# Side-chain replacements in a minibinder for a DUF1902 protein

The target is a bacterial DUF1902 domain-containing protein.

Target sequence: MRNVIQSRTTGAFLAPSFEDGQPEWVMLLCEAAIVEDLETCVQLIEDHTEPFHRPQVIDLDDLYKKQEPTHG

Starting binder sequence: SNMTVKEYYELQAREVMEENGISNEELLEFVLEFNEGQAYELTSLMGWEEEPSEIEWDEFTEYQKSVFTTTIRNFAQMIIDRQ

Modelled complex:
Amino acid sequence: MRNVIQSRTTGAFLAPSFEDGQPEWVMLLCEAAIVEDLETCVQLIEDHTEPFHRPQVIDLDDLYKKQEPTHG
Amino acid sequence: SNMTVKEYYELQAREVMEENGISNEELLEFVLEFNEGQAYELTSLMGWEEEPSEIEWDEFTEYQKSVFTTTIRNFAQMIIDRQ
Repeated sequence: MRNVIQSRTTGAFLAPSFEDGQPEWVMLLCEAAIVEDLETCVQLIEDHTEPFHRPQVIDLDDLYKKQEPTHG
Repeated sequence: SNMTVKEYYELQAREVMEENGISNEELLEFVLEFNEGQAYELTSLMGWEEEPSEIEWDEFTEYQKSVFTTTIRNFAQMIIDRQ
């Protein structure tokens, strides 16, 4: 699964690197980190975001239109 | 009443400007250019091969509409705040 974290307050996306340990809010979606599991998303939110941002997890696979039933 | 995705983000940019009491045409042009780049990325991530000018807004799912609207409006607001 592929997720990004978006600030509901600013619209920015979280661009974390666990190797860098320095997450930041970026305005370009192409710069956002793709987070592969929800547990990591929750931990990033808890550890690296302020409540001001009211962050939300955007499920990119659910966002993708090809998830419609293939044959109804 | 068949608004395209392109017409939608253009409308949103104008509405955000108006909500902030701004009528500066140069700033609006800058907001529109920024929103265009983001719209192309979002529609691609949403699985559309068509350009935003070729997609009808009503073809977006409710989830796609919600994510698109939040992103486009907040980008416009961020640009205004950098004034």

All structures and binding changes here are predicted by a computational model, and none is measured.

## M46V/M78R

Binder M46, in helix 2, rests against target L63, while M78, in helix 3, lies on target M27. Predicted affinity after M46V/M78R is reduced, so the starting design remains the parent sequence. The variant cannot be placed reliably on the target. Shorter valine and charged arginine may both suit these hydrophobic partners less well than methionine does.

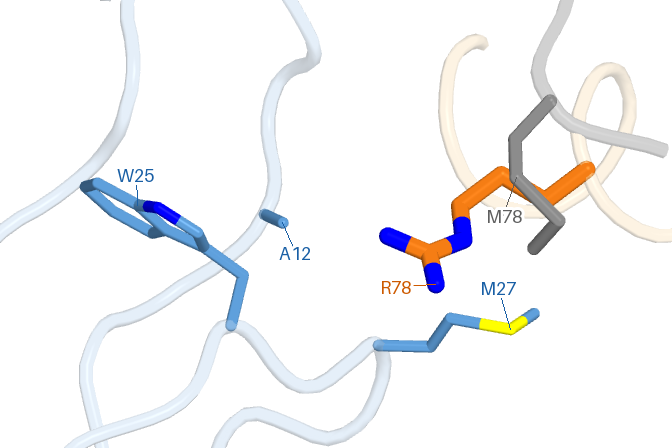
M78R near target A12, W25 and M27, with the old side chain gray, the new one orange and target residues blue. These views use one predicted model apiece and draw its polar contacts as dashes; the text counts only contacts that most of the models share.

## E41T/Q64M

Binder E41 touches target C30 and hydrogen-bonds to its backbone, and binder Q64 bonds to the backbone of target L63. The computed outcome for E41T/Q64M, compared with the parent sequence, is a large loss. No dependable binding geometry emerges. Threonine has less reach and methionine lacks glutamine's amide, so either replacement could cost a hydrogen bond.

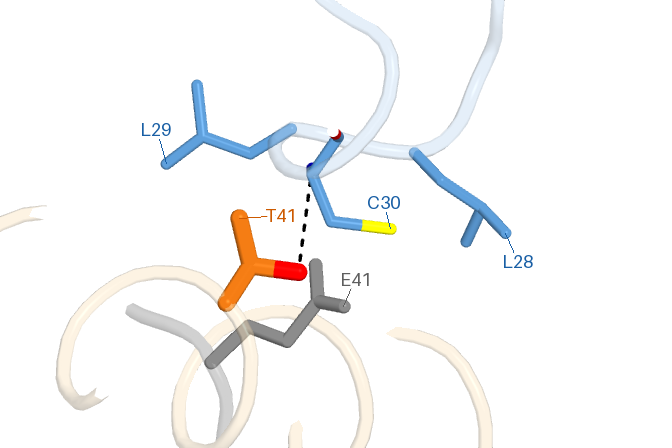
E41T beside target L28, L29 and C30.

## L42Y/F75V

Binder L42 contacts target L29, and binder F75 contacts target M27. If L42Y/F75V were made, binding would be expected to suffer badly. The variant's placement is uncertain, but tyrosine may crowd the first site, or short, branched valine may cover the second poorly.

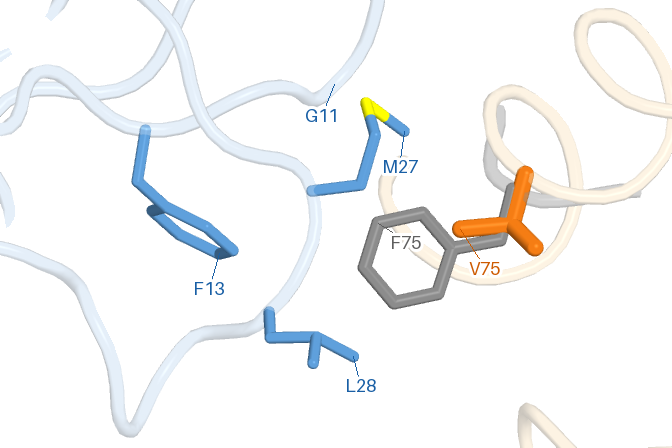
F75V, laid onto the parent's pose, with target G11, F13, M27 and L28.

## N74G/F75M

In binder helix 3, N74 lies against target T10 and G11, next to the contact between F75 and target M27. Predicted affinity after N74G/F75M is greatly improved, and this variant becomes the parent sequence.

G74 only grazes target T10, G11 and M27, while M75 keeps the M27 contact. Binder T70 now meets target Q6 and R8. Removing the side chain at 74 plausibly lets the helix settle closer, with flexible methionine adapting to the fit, though neither replacement can be credited alone.

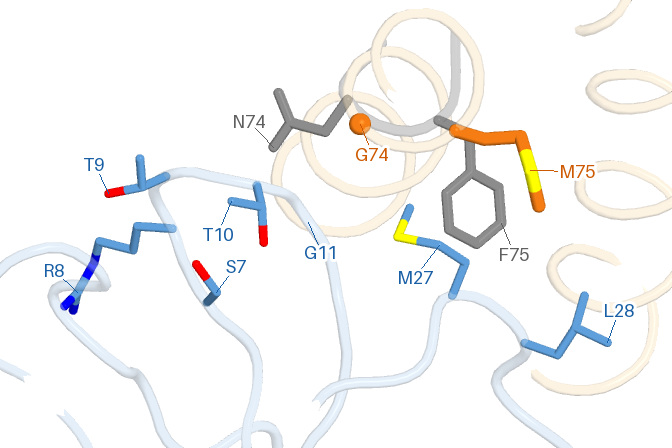
N74G/F75M with target S7 through G11, M27 and L28.

## E41K/M75F

Binder E41 bonds to the backbone of target C30, and M75, which here reverts to phenylalanine, sits on target M27. Against the new parent sequence, the modelled outcome for E41K/M75F is a loss. F75 still reaches M27, but K41 makes no lasting contact. Lysine cannot accept a hydrogen bond as glutamate does, and the rigid ring may also fit less comfortably than methionine.

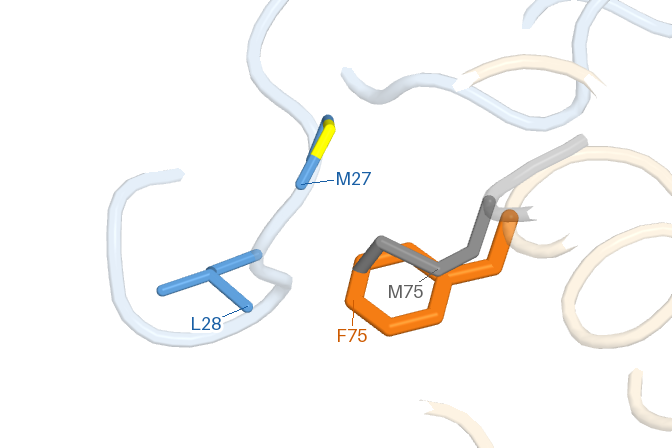
M75F next to target M27 and L28.

## E41Y/M46L

This pair changes binder E41, with its bond to target C30, and binder M46, which touches target L63 and shares a backbone hydrogen bond with K65. With E41Y/M46L, binding is predicted to be severely compromised.

Y41 leans on C30 without the hydrogen bond, while L46 retains both interactions. A bulky ring at 41 or branching at 46 may strain the fit, but the contacts alone hardly explain so large a drop.

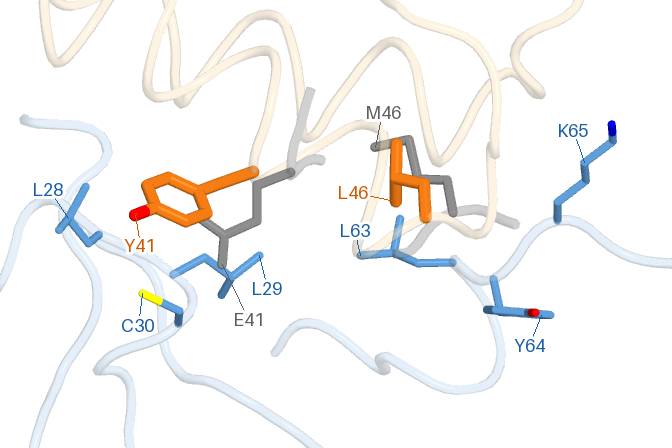
E41Y/M46L with target L28 through C30 and L63 through K65.

## L45F/G47V

Binder L45 contacts target L29 and L60, and G47, in the loop after helix 2, brushes target Y64 and K65. Computed affinity after L45F/G47V is sharply reduced. F45 keeps both leucine partners and V47 presses against Y64, so missing contacts are an unlikely cause. The loop may need glycine's small size or backbone freedom.

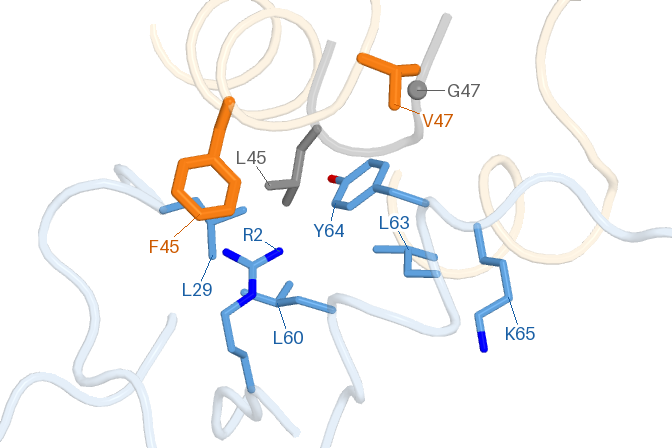
L45F/G47V among target L29, L60, L63, Y64 and K65.

## E41G/L45F

Binder L45, against target L29 and L60, again becomes phenylalanine, while E41 loses the side chain that bonds to target C30. The predicted outcome for E41G/L45F is a wash, and the parent sequence stays.

G41 has no stable contact, F45 touches target L29 and C30, and binder M75 gains a backbone hydrogen bond with target T10. The bond from E41 is apparently dispensable here, or its loss is offset. Tolerance of F45 also makes G47V the likelier culprit in the previous variant.

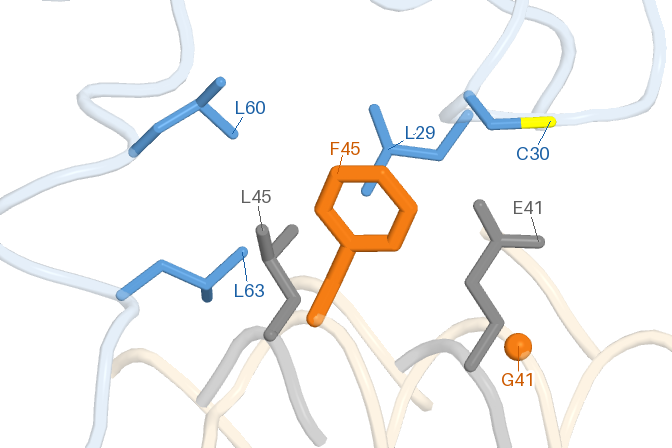
E41G/L45F with target L29, C30, L60 and L63.

## G47K/Y63W

Binder G47 skims target Y64 and K65. Binder Y63, in helix 3, lies against target D62 and L63 and hydrogen-bonds to the backbone of D59. Making G47K/Y63W would be expected to weaken binding greatly.

K47 contacts target Y64, and W63 contacts target I58, D62 and L63 but lacks the D59 bond. Losing the tyrosine hydroxyl, enlarging the ring and restricting the loop could each contribute.

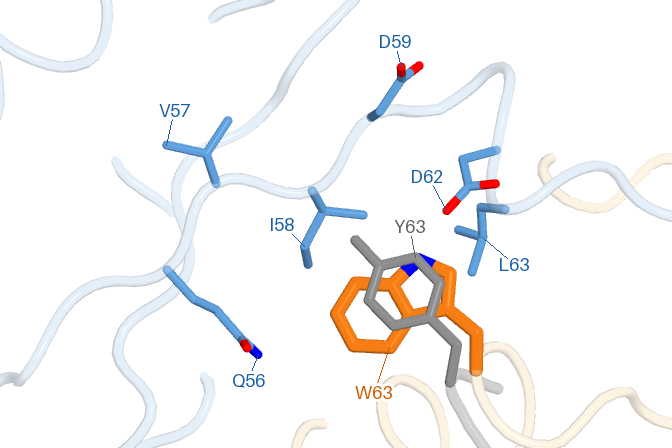
Y63W beside target I58, D59, D62 and L63.

## L45Y/T71S

Binder L45 sits on target L29 and L60, while binder T71 hydrogen-bonds to target Q6 and touches F13. Predicted affinity after L45Y/T71S is improved, and both replacements enter the parent sequence.

Y45 covers target L29 and C30, and binder E41 adds contact with target L28 and a bond to the L29 backbone. S71 keeps the Q6 bond but leaves F13. The ring may seat helix 2 better, while serine supplies a hydroxyl with less bulk. Their contributions cannot be separated.

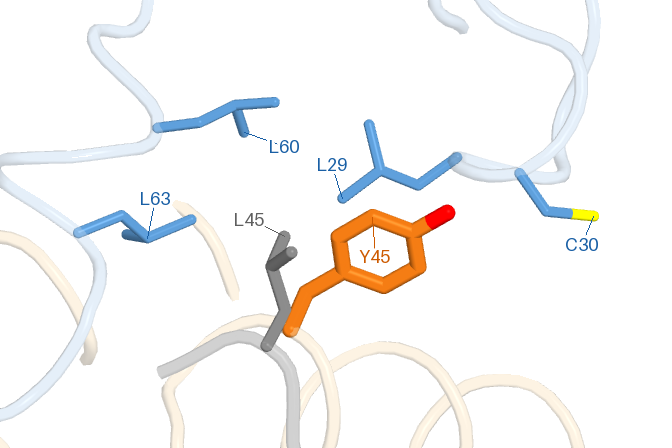
L45Y with target L29, C30, L60 and L63.

## F34Q/E41D

Binder F34 has no persistent target contact in this parent, whereas E41 touches target L28, L29 and C30 and bonds to the backbones of the latter two. The computed outcome for F34Q/E41D is essentially even, so neither replacement is kept.

Q34 stays disengaged and D41 reproduces glutamate's interactions, suggesting that a shorter carboxylate side chain suffices. Binder L42 and Q64 also gain packing against target F13 and L63, respectively, without evident benefit.

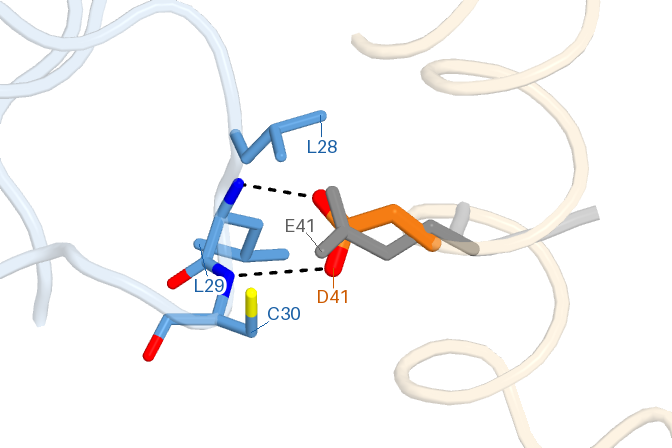
E41D against target L28, L29 and C30.

## G47A/Y63F

Binder G47 lightly touches target Y64, and binder Y63 contacts target I58, D62 and L63 while bonding to D59. If G47A/Y63F were made, the model suggests binding would be compromised. A47 has no consistent partner, and F63 keeps the packing without the hydrogen bond. That hints at a role for the hydroxyl, although the loop glycine is again replaced alongside it.

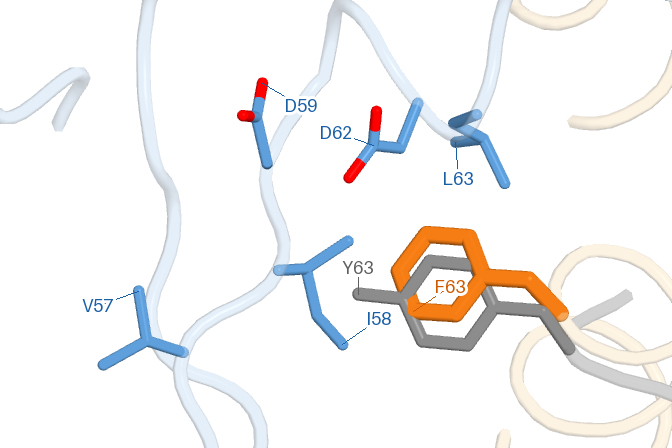
Y63F near target I58, D59, D62 and L63.

## Y45A/M75R

Binder Y45 spans target L29 and C30, and binder M75 rests on target M27. Modelled affinity after Y45A/M75R is reduced.

A45 reaches only L29, and binder E41 loses its packing against C30. R75 retains M27 and forms a backbone bond with target T10, while binder L42, Q64 and M78 gain contacts with target L29, L63 and T10, respectively. These additions apparently fail to repay the lost ring, the charge beside a hydrophobic residue, or both.

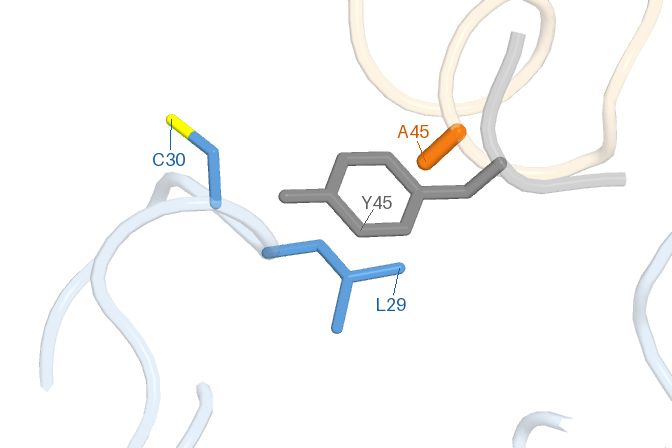
Y45A beside target L29 and C30.

## Y63D/G74I

Binder Y63 bonds to target D59 amid I58, D62 and L63, and binder G74 sits just within reach of target T10 and M27. Relative to the parent sequence, the predicted outcome for Y63D/G74I is a heavy loss. No trustworthy complex is obtained. Aspartate removes the ring and may repel target D59 and D62, while isoleucine probably obstructs the close approach of helix 3.

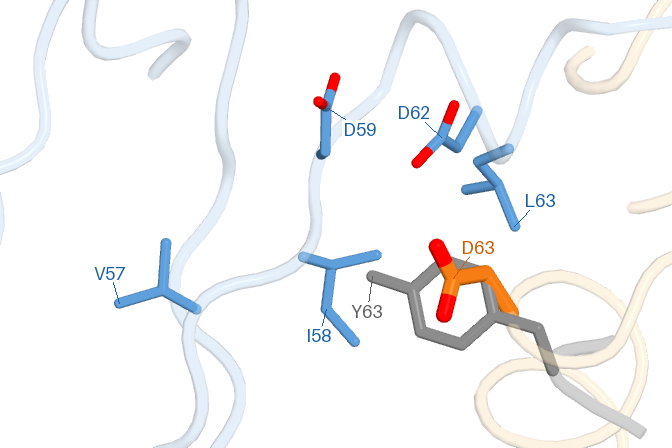
Y63D with target I58, D59, D62 and L63.

## Y45V/Y63N

Both binder tyrosines at the interface change here: Y45 on target L29 and C30, and Y63 on target I58, D59, D62 and L63. Y45V/Y63N would be expected to weaken binding. V45 touches only L29, and N63 trades tyrosine's interactions for a hydrogen bond to D62. That polar contact seems insufficient to replace the lost aromatic surface.

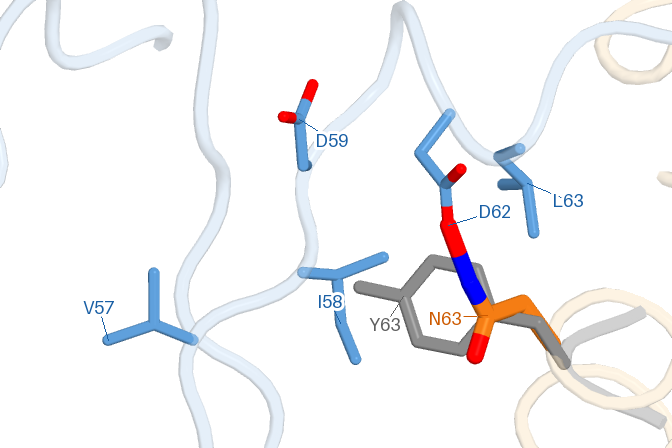
Y63N among target I58, D59, D62 and L63.

## Y63N/Q64I

Binder Y63 and Q64 bond to the target backbone at D59 and L63, respectively, with the tyrosine ring also providing packing. Predicted affinity after Y63N/Q64I is greatly reduced, and the binding geometry is unresolved. Both variants that put a hydrophobic residue at 64 fare very poorly, which suggests that the amide matters, though neither tests it alone.

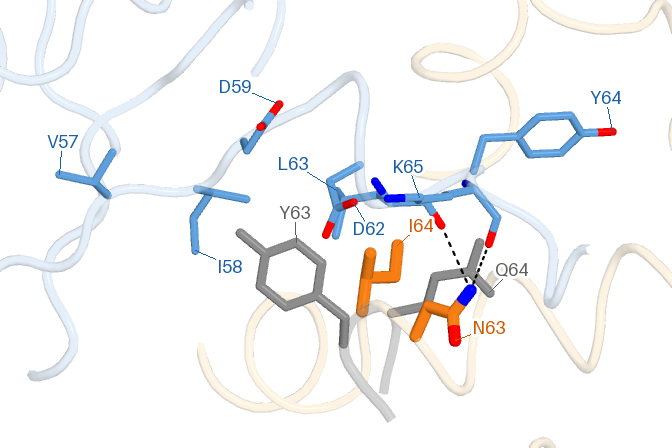
Y63N/Q64I with target V57 through D59 and D62 through K65.

## E41D/S66T

Binder E41 engages target L28, L29 and C30, while S66, in helix 3, has no regular target partner. With E41D/S66T, predicted binding is about unchanged, and the parent sequence is retained. D41 again preserves the packing and backbone bonds, T66 remains off the interface, and binder L42 picks up target L29. Either acidic residue appears to serve at 41.

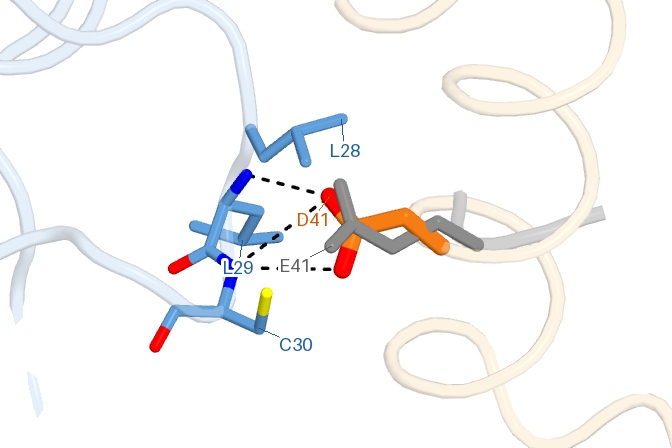
E41D alongside target L28, L29 and C30.

## The L45Y/T71S/N74G/F75M design

The best design overall carries N74G/F75M and L45Y/T71S. It is predicted to bind far better than the starting sequence, with a confidently modelled interface.

Final binder sequence: SNMTVKEYYELQAREVMEENGISNEELLEFVLEFNEGQAYELTSYMGWEEEPSEIEWDEFTEYQKSVFTTSIRGMAQMIIDRQ

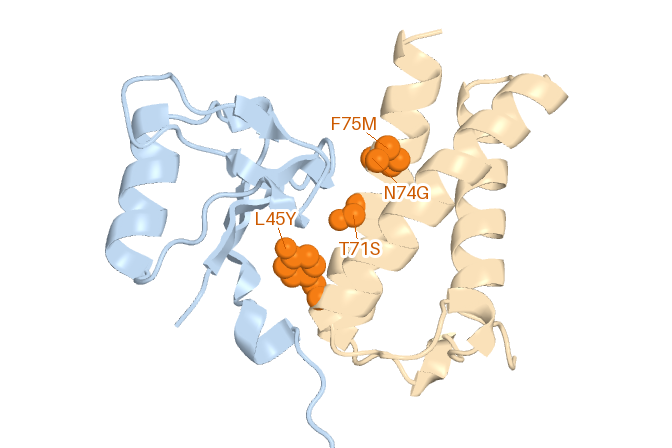
The whole final complex, with the target pale blue, the binder pale orange and the side chains that differ from the start as orange spheres.

The predictions favor a binder that covers the target's hydrophobic side chains while hydrogen-bonding to the nearby backbone. On helix 2, that means glutamate or aspartate at 41 and tyrosine at 45, both facing target L29 and C30. Binder M46 supplies hydrophobic contact with target L63, and W48, in the following loop, lies against target K65.

On helix 3, they favor tyrosine at 63 for its ring and hydroxyl, glutamine at 64 for its bond to the target backbone, and hydrophobic V67 against target I58 and L63. Small residues suit the stretch facing target Q6, R8 and T10: T70 for packing, S71 for a hydrogen bond and G74 for clearance. Flexible, nonpolar M75 and M78 cover target M27.

Because the replacements come in pairs, individual cautions remain inferences. The predictions argue against adding a side chain at binder position 47, bulk at 74, a hydrophobic residue at 64 or positive charge beside target M27, and against removing the ring at 45 or replacing the tyrosine at 63.